The binder covers a surface of the bacterial cell shape determination protein CcmA formed mainly by the strands and loops at the beginning of the sequence shown. This surface offers backbone groups for hydrogen bonding beside a patch of nonpolar side chains.

Target sequence: MKAFLGAGSQFEGKLSFSEIVRLDGAFRGEIESSDTLIVGESGEMIAEVKVGSLIFSGRLEGNVTATGKVELRAPAVVEGNITTPLLEVEPGVRINGQIIMPGAAQDQGDEVSRKKKESQGKNEGKS

Starting minibinder, 70 residues long: PPKVVELPNGARVVKYPDGNVEIIGYNPHRVYFDDDEIDIDAEEVSDDLVRVVIVAGGVRLEIYIRLRRR

Modelled complex:
Amino acid sequence: MKAFLGAGSQFEGKLSFSEIVRLDGAFRGEIESSDTLIVGESGEMIAEVKVGSLIFSGRLEGNVTATGKVELRAPAVVEGNITTPLLEVEPGVRINGQIIMPGAAQDQGDEVSRKKKESQGKNEGKS
Amino acid sequence: PPKVVELPNGARVVKYPDGNVEIIGYNPHRVYFDDDEIDIDAEEVSDDLVRVVIVAGGVRLEIYIRLRRR
């Protein structure tokens, strides 16, 4: 953990980091990171959040885009959209918005098995 | 000993030897950085608003500190 934004504090602006940062205060604005944001139960955000991973127990109004895992722990509340390839949610969490999971439905392979039409080695007429 | 950087709006940024940084003004801001090199810039954006940029290691925090209306 390289930085800690403490409870009782109110931040407005932009936070970017490439390490692990914990937020327990109020933040309004934009957050960007290639690594992990940890938000405790006292954390409150009105923000657009773009992170590598998120561990979240607080309240968010805004959107999350993660390249890795989003883990929501009770009593988290999210108002907005969550885009992540992997989402873990504890009982008691509330999410009001859309969940978008890139790559979740990329298998389309019904074609090859079909190809086996057993066409029935119909090739025996020429030899 | 603590180092103090005065900001244009009368707020102050205080860096303590243990790595804690406090921004003291109309709204309290408390941030801890695990890094000895902390760069702080401040710019008055308008009569009532100062932008403070704190860079420590791989963390960049840009915040706006508001003054009370006159």

Binder residues 29–34 run along the target's K2, F4 and G6, while binder residues 58–64 pair with its E12, K14, S16 and S18. Every structure and binding effect described here is computed, not measured.

## Mutant 1: R60P, E62A, Y64Q

Binder R60, E62 and Y64 form backbone hydrogen bonds with target S16, K14 and E12, respectively. Replacing them together gives a large predicted loss. No reliable binding mode emerges, plausibly because proline lacks the amide hydrogen used in strand pairing, although the other mutations may contribute.

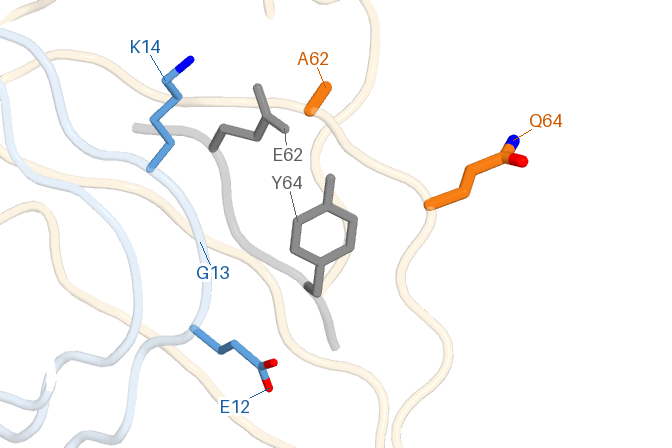
E62A and Y64Q, overlaid on the earlier pose near target E12, G13 and K14, with old side chains gray, new ones orange and target residues blue. Each close-up shows one of several predicted models, with close polar atoms joined by dashes; the text counts only contacts that most of the models share.

## Mutant 2: V59N, R60L

Binder V59 rests against target A3, F17 and V21, and R60 pairs with target S16. This mutant is a much poorer predicted binder. Its placement is uncertain; a polar asparagine may suit the nonpolar patch badly, but its effect cannot be separated from that of R60L.

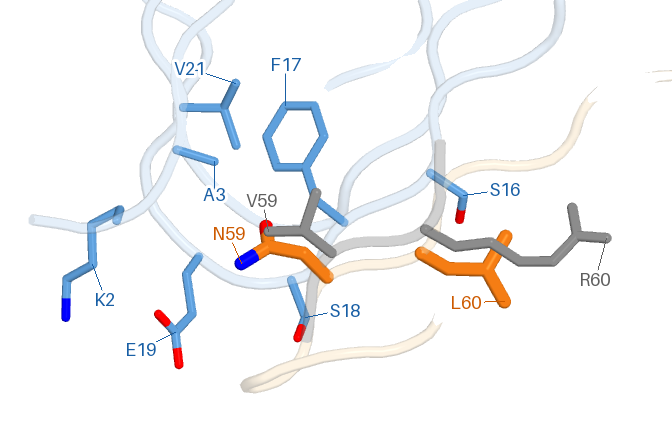
V59N and R60L beside target A3, S16, F17 and V21.

## Mutant 3: R30P

The backbone of binder R30 hydrogen-bonds to target G6 and S9. Proline here is expected to reduce affinity sharply. The complex cannot be modelled with confidence, probably because the proline ring removes a backbone donor and constrains the strand.

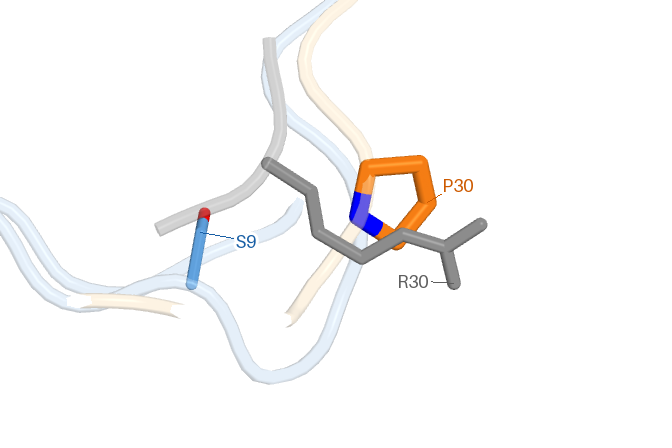
R30P beside target S9.

## Mutant 4: H29S, I63V

Binder H29 and I63 both touch target F11, and H29 hydrogen-bonds to the backbone of target Q10. The result is a predicted gain, and both mutations enter the working design. The smaller residues preserve these contacts, while binder N27 now reaches target Q10. Less bulk around target F11 may let the strands settle more comfortably.

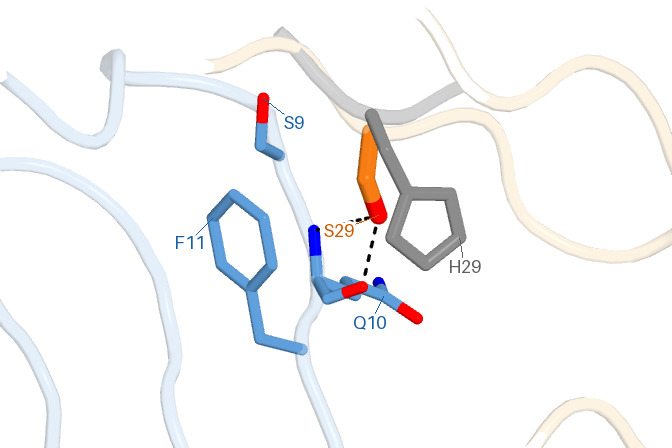
H29S beside target S9, Q10 and F11.

## Mutant 5: N27V, V63Y, R66H

In the working design, N27 touches target Q10, V63 touches target F11, and R66 forms a salt bridge with target E12. The combination brings a predicted loss. V27 and Y63 keep their partners, but H66 only grazes its own, and the hydrogen bonds from binder S29 and R30 to target Q10 and S9 disappear. Both the missing charge pair and crowding by tyrosine could be responsible.

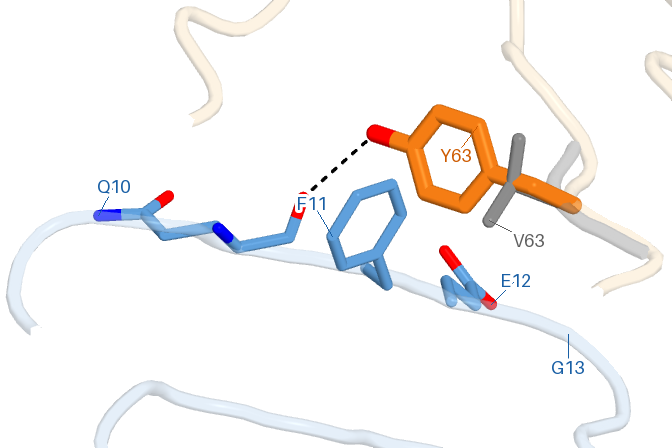
V63Y beside target Q10, F11, E12 and G13.

## Mutant 6: R30P

Proline again replaces binder R30, whose backbone bonds to target G6 and S9, now alongside binder S29 and V63. A large predicted loss follows. As before, no dependable pose is found, consistent with a need for an ordinary backbone amide here.

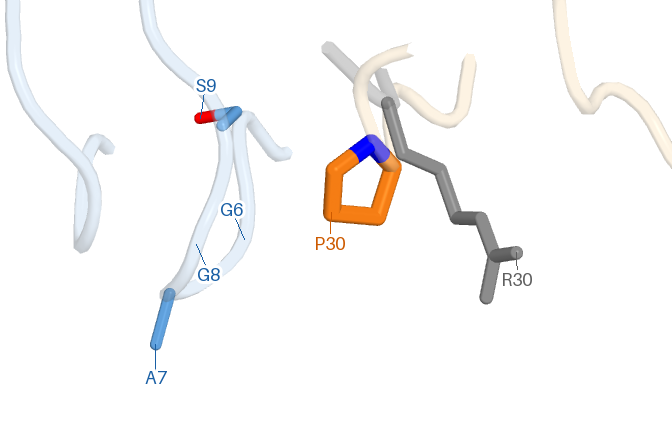
R30P beside the target segment from G6 to S9.

## Mutant 7: N27T, F33K, E62Q

Binder N27, F33 and E62 contact target Q10, A3 and K14, respectively. These mutations are expected to reduce affinity greatly. The new contacts cannot be assigned reliably. A charged lysine in place of a nonpolar ring is a plausible cause, though it is not tested alone.

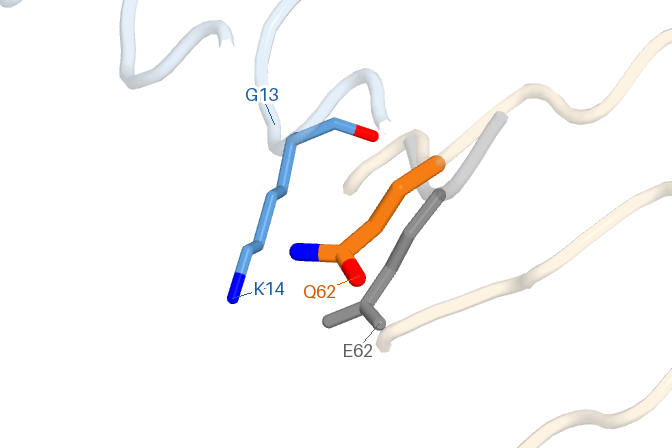
E62Q, overlaid on the earlier pose near target G13 and K14.

## Mutant 8: S29R, Y32Q, D34L

Binder S29 contacts target Q10 and F11, while Y32 and D34 pair with and lie against target F4 and K2. The mutant is a far poorer predicted binder, with no well-defined pose. Added bulk at binder position 29, removal of the aromatic ring, or loss of an acid near the target lysine might each contribute.

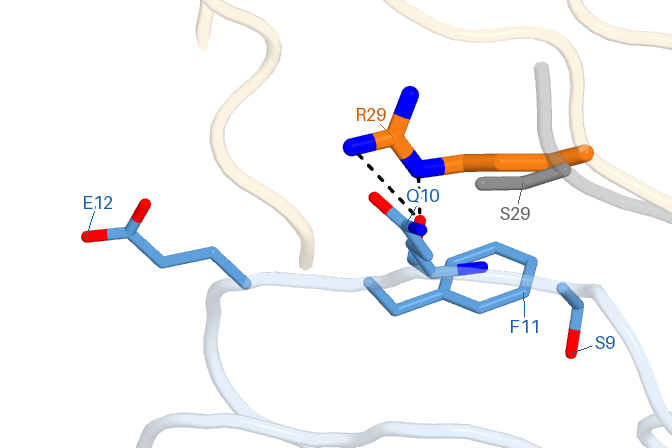
S29R beside target S9, Q10, F11 and E12.

## Mutant 9: E44D

Binder E44 lies on a strand and has no lasting contact with the target. Predicted affinity is essentially unchanged, and the mutation is not retained. Aspartate likewise forms no persistent contact, which probably explains the indifference.

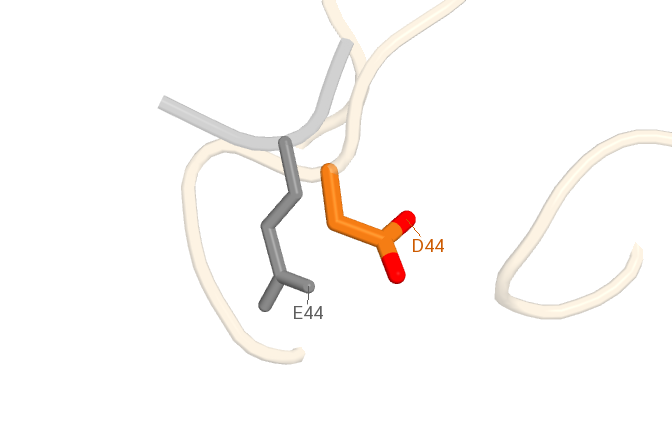
E44D, with no target residue near enough to draw.

## Mutant 10: S29T, Y32A, R60N

Binder S29 meets target Q10 and F11, Y32 lies against target F4, and R60 pairs with target S16. The predicted loss is large, and the docking becomes uncertain. Like mutant 8, this one alters S29 and removes the Y32 ring, suggesting that either may matter without distinguishing between them.

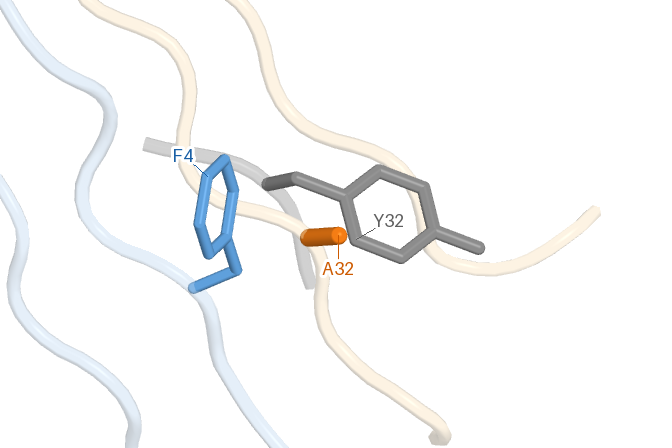
Y32A beside target F4.

## Mutant 11: I24Y, N27H, G58S

Binder I24 has no stable target contact; in the binder's loops, N27 touches target Q10 and G58 pairs with the backbone of target S18. Together the mutations are expected to enhance affinity greatly, and all join the working design. S58 lies against target S18 and hydrogen-bonds to both its backbone and side chain. H27 still touches target Q10, Y24 remains unengaged, and E62 no longer packs against target K14. Serine's added hydroxyl offers an attractive explanation, but its contribution is not isolated.

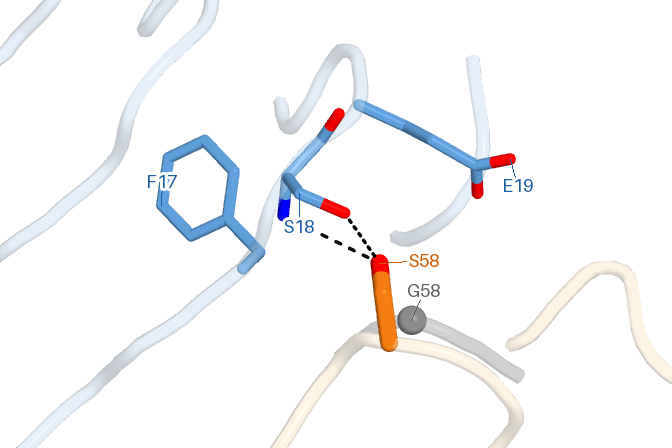
G58S beside target F17, S18 and E19.

## Mutant 12: L61Y

Binder L61 nestles against target F11 and L15. Tyrosine makes this a much poorer predicted binder. No convincing complex results, which suggests that the site cannot accommodate a larger ring bearing a polar hydroxyl.

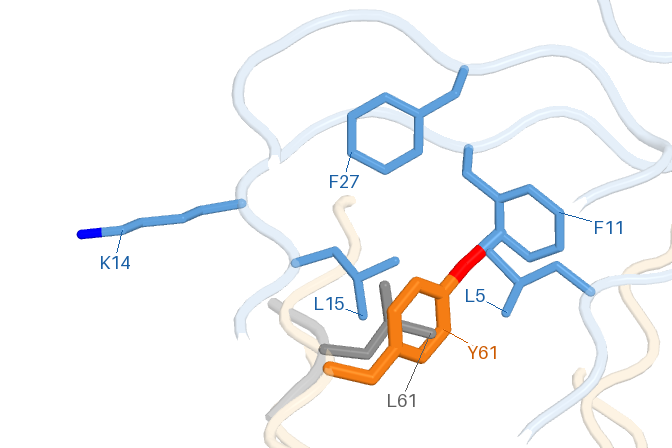
L61Y among target L5, F11, L15 and F27.

## Mutant 13: Y26D, H27N, R60T

Binder Y26 has no regular target partner, H27 touches target Q10, and R60 pairs with target S16. Predicted binding stays about level, so the working design stands. N27 adds a hydrogen bond to target Q10, T60 preserves the pairing, D26 stays unengaged, and S29 loses its packing against target S9. Unless opposing effects cancel, neither H27 nor the R60 side chain appears essential.

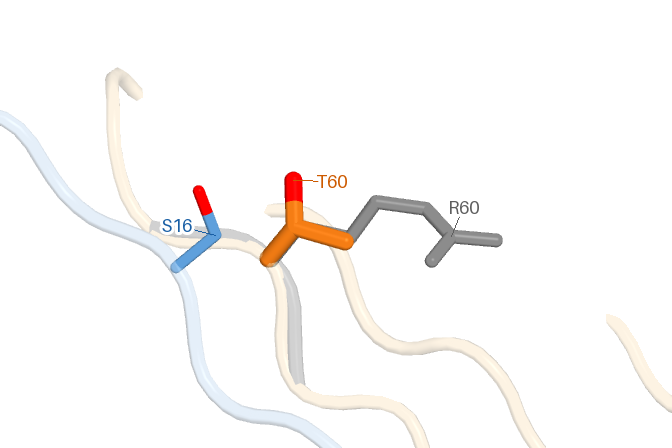
R60T beside target S16.

## Mutant 14: V63Y

Binder V63, which now touches target F11 and E12, is mutated alone. The outcome is a large predicted loss. Tyrosine keeps only the F11 contact, and the backbone bond from binder R30 to target S9 disappears, as in mutant 5. The bulky ring may therefore disturb the binder's other interface strand.

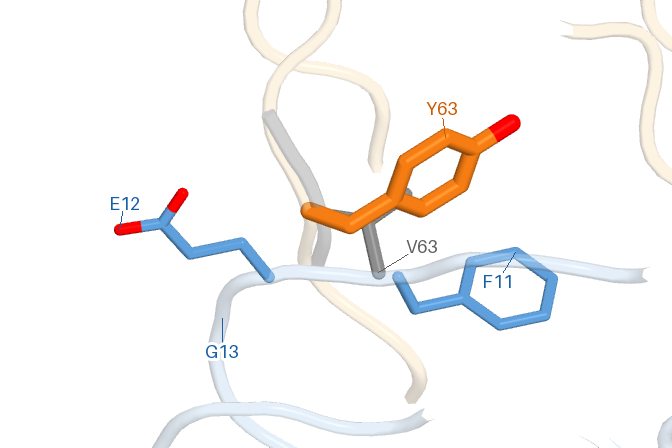
V63Y beside target F11, E12 and G13.

## Mutant 15: R30T

Binder R30 engages target G6 and S9 through its backbone. Threonine is expected to enhance affinity and is carried into the working design. The same hydrogen bonds persist, so the contacts do not explain the gain; threonine's preference for strand conformations may help.

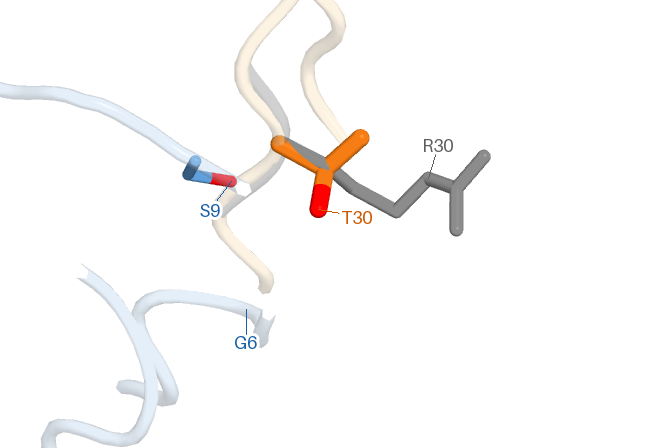
R30T beside target G6 and S9.

## Mutant 16: Y64P

Binder Y64 pairs with the backbone of target E12 and leans on target G13. Proline produces a large predicted loss and leaves the pose unresolved. As at binder position 30, interrupted strand pairing is a likely cause, perhaps compounded by removal of the aromatic ring.

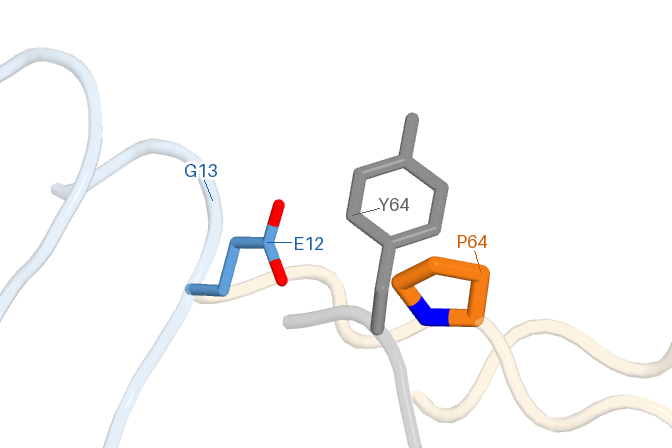
Y64P, overlaid on the earlier pose near target E12 and G13.

## Mutant 17: V31L

Binder V31 sits against target L5. Leucine is expected to reduce affinity substantially. It reaches target F11 as well as L5, but binder H27 loses contact with target Q10, and S29 loses its hydrogen bond there and its packing against target S9. The longer side chain seems to gain its contact by displacing its neighbours.

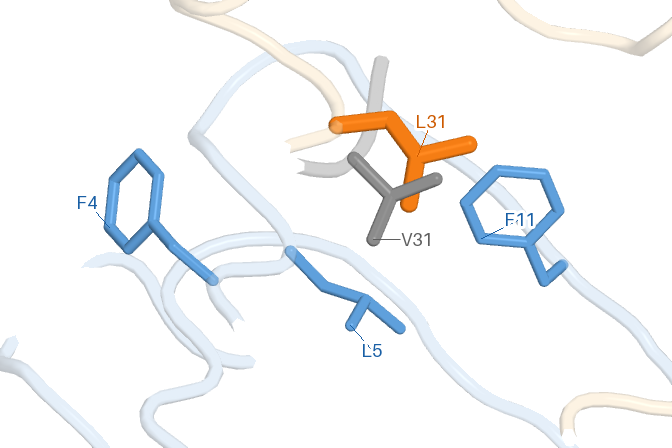
V31L beside target F4, L5 and F11.

## The final design and the target's preferences

Mutant 15 is the best design overall. It carries I24Y, N27H, H29S, R30T, G58S and I63V, has a confidently modelled interface, and is a far better predicted binder than the start.

Final sequence: PPKVVELPNGARVVKYPDGNVEIYGYHPSTVYFDDDEIDIDAEEVSDDLVRVVIVAGSVRLEVYIRLRRR

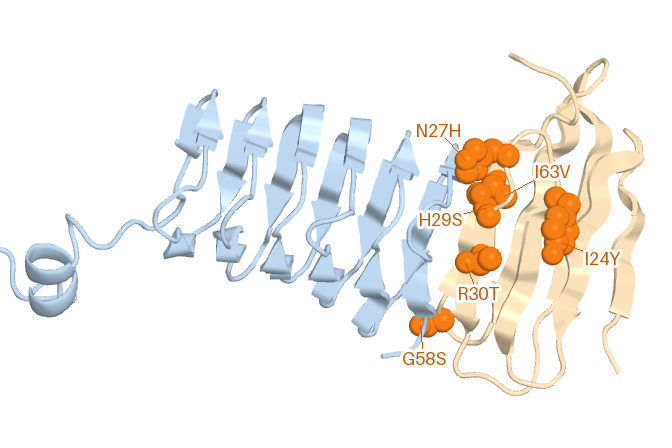
The final complex, with the target pale blue, the binder pale orange and side chains that differ from the start as orange spheres.

The predictions favor a binder whose strands pair with the CcmA backbone through positions 30, 32 and 34 on one side and 60, 62 and 64 on the other. Threonine is preferred to arginine at 30. Against the target's nonpolar patch, they favor modest aliphatic side chains: V31, L61 and V63, and probably V59. Evidence from combined mutations also supports a small polar residue at 29, serine at 58 opposite target S18, and keeping the aromatic Y32 and F33 against target F4 and A3. The predictions argue against proline in the pairing strands, larger residues at 31, 61 or 63 and, more tentatively, polar or charged residues at 33 and 59.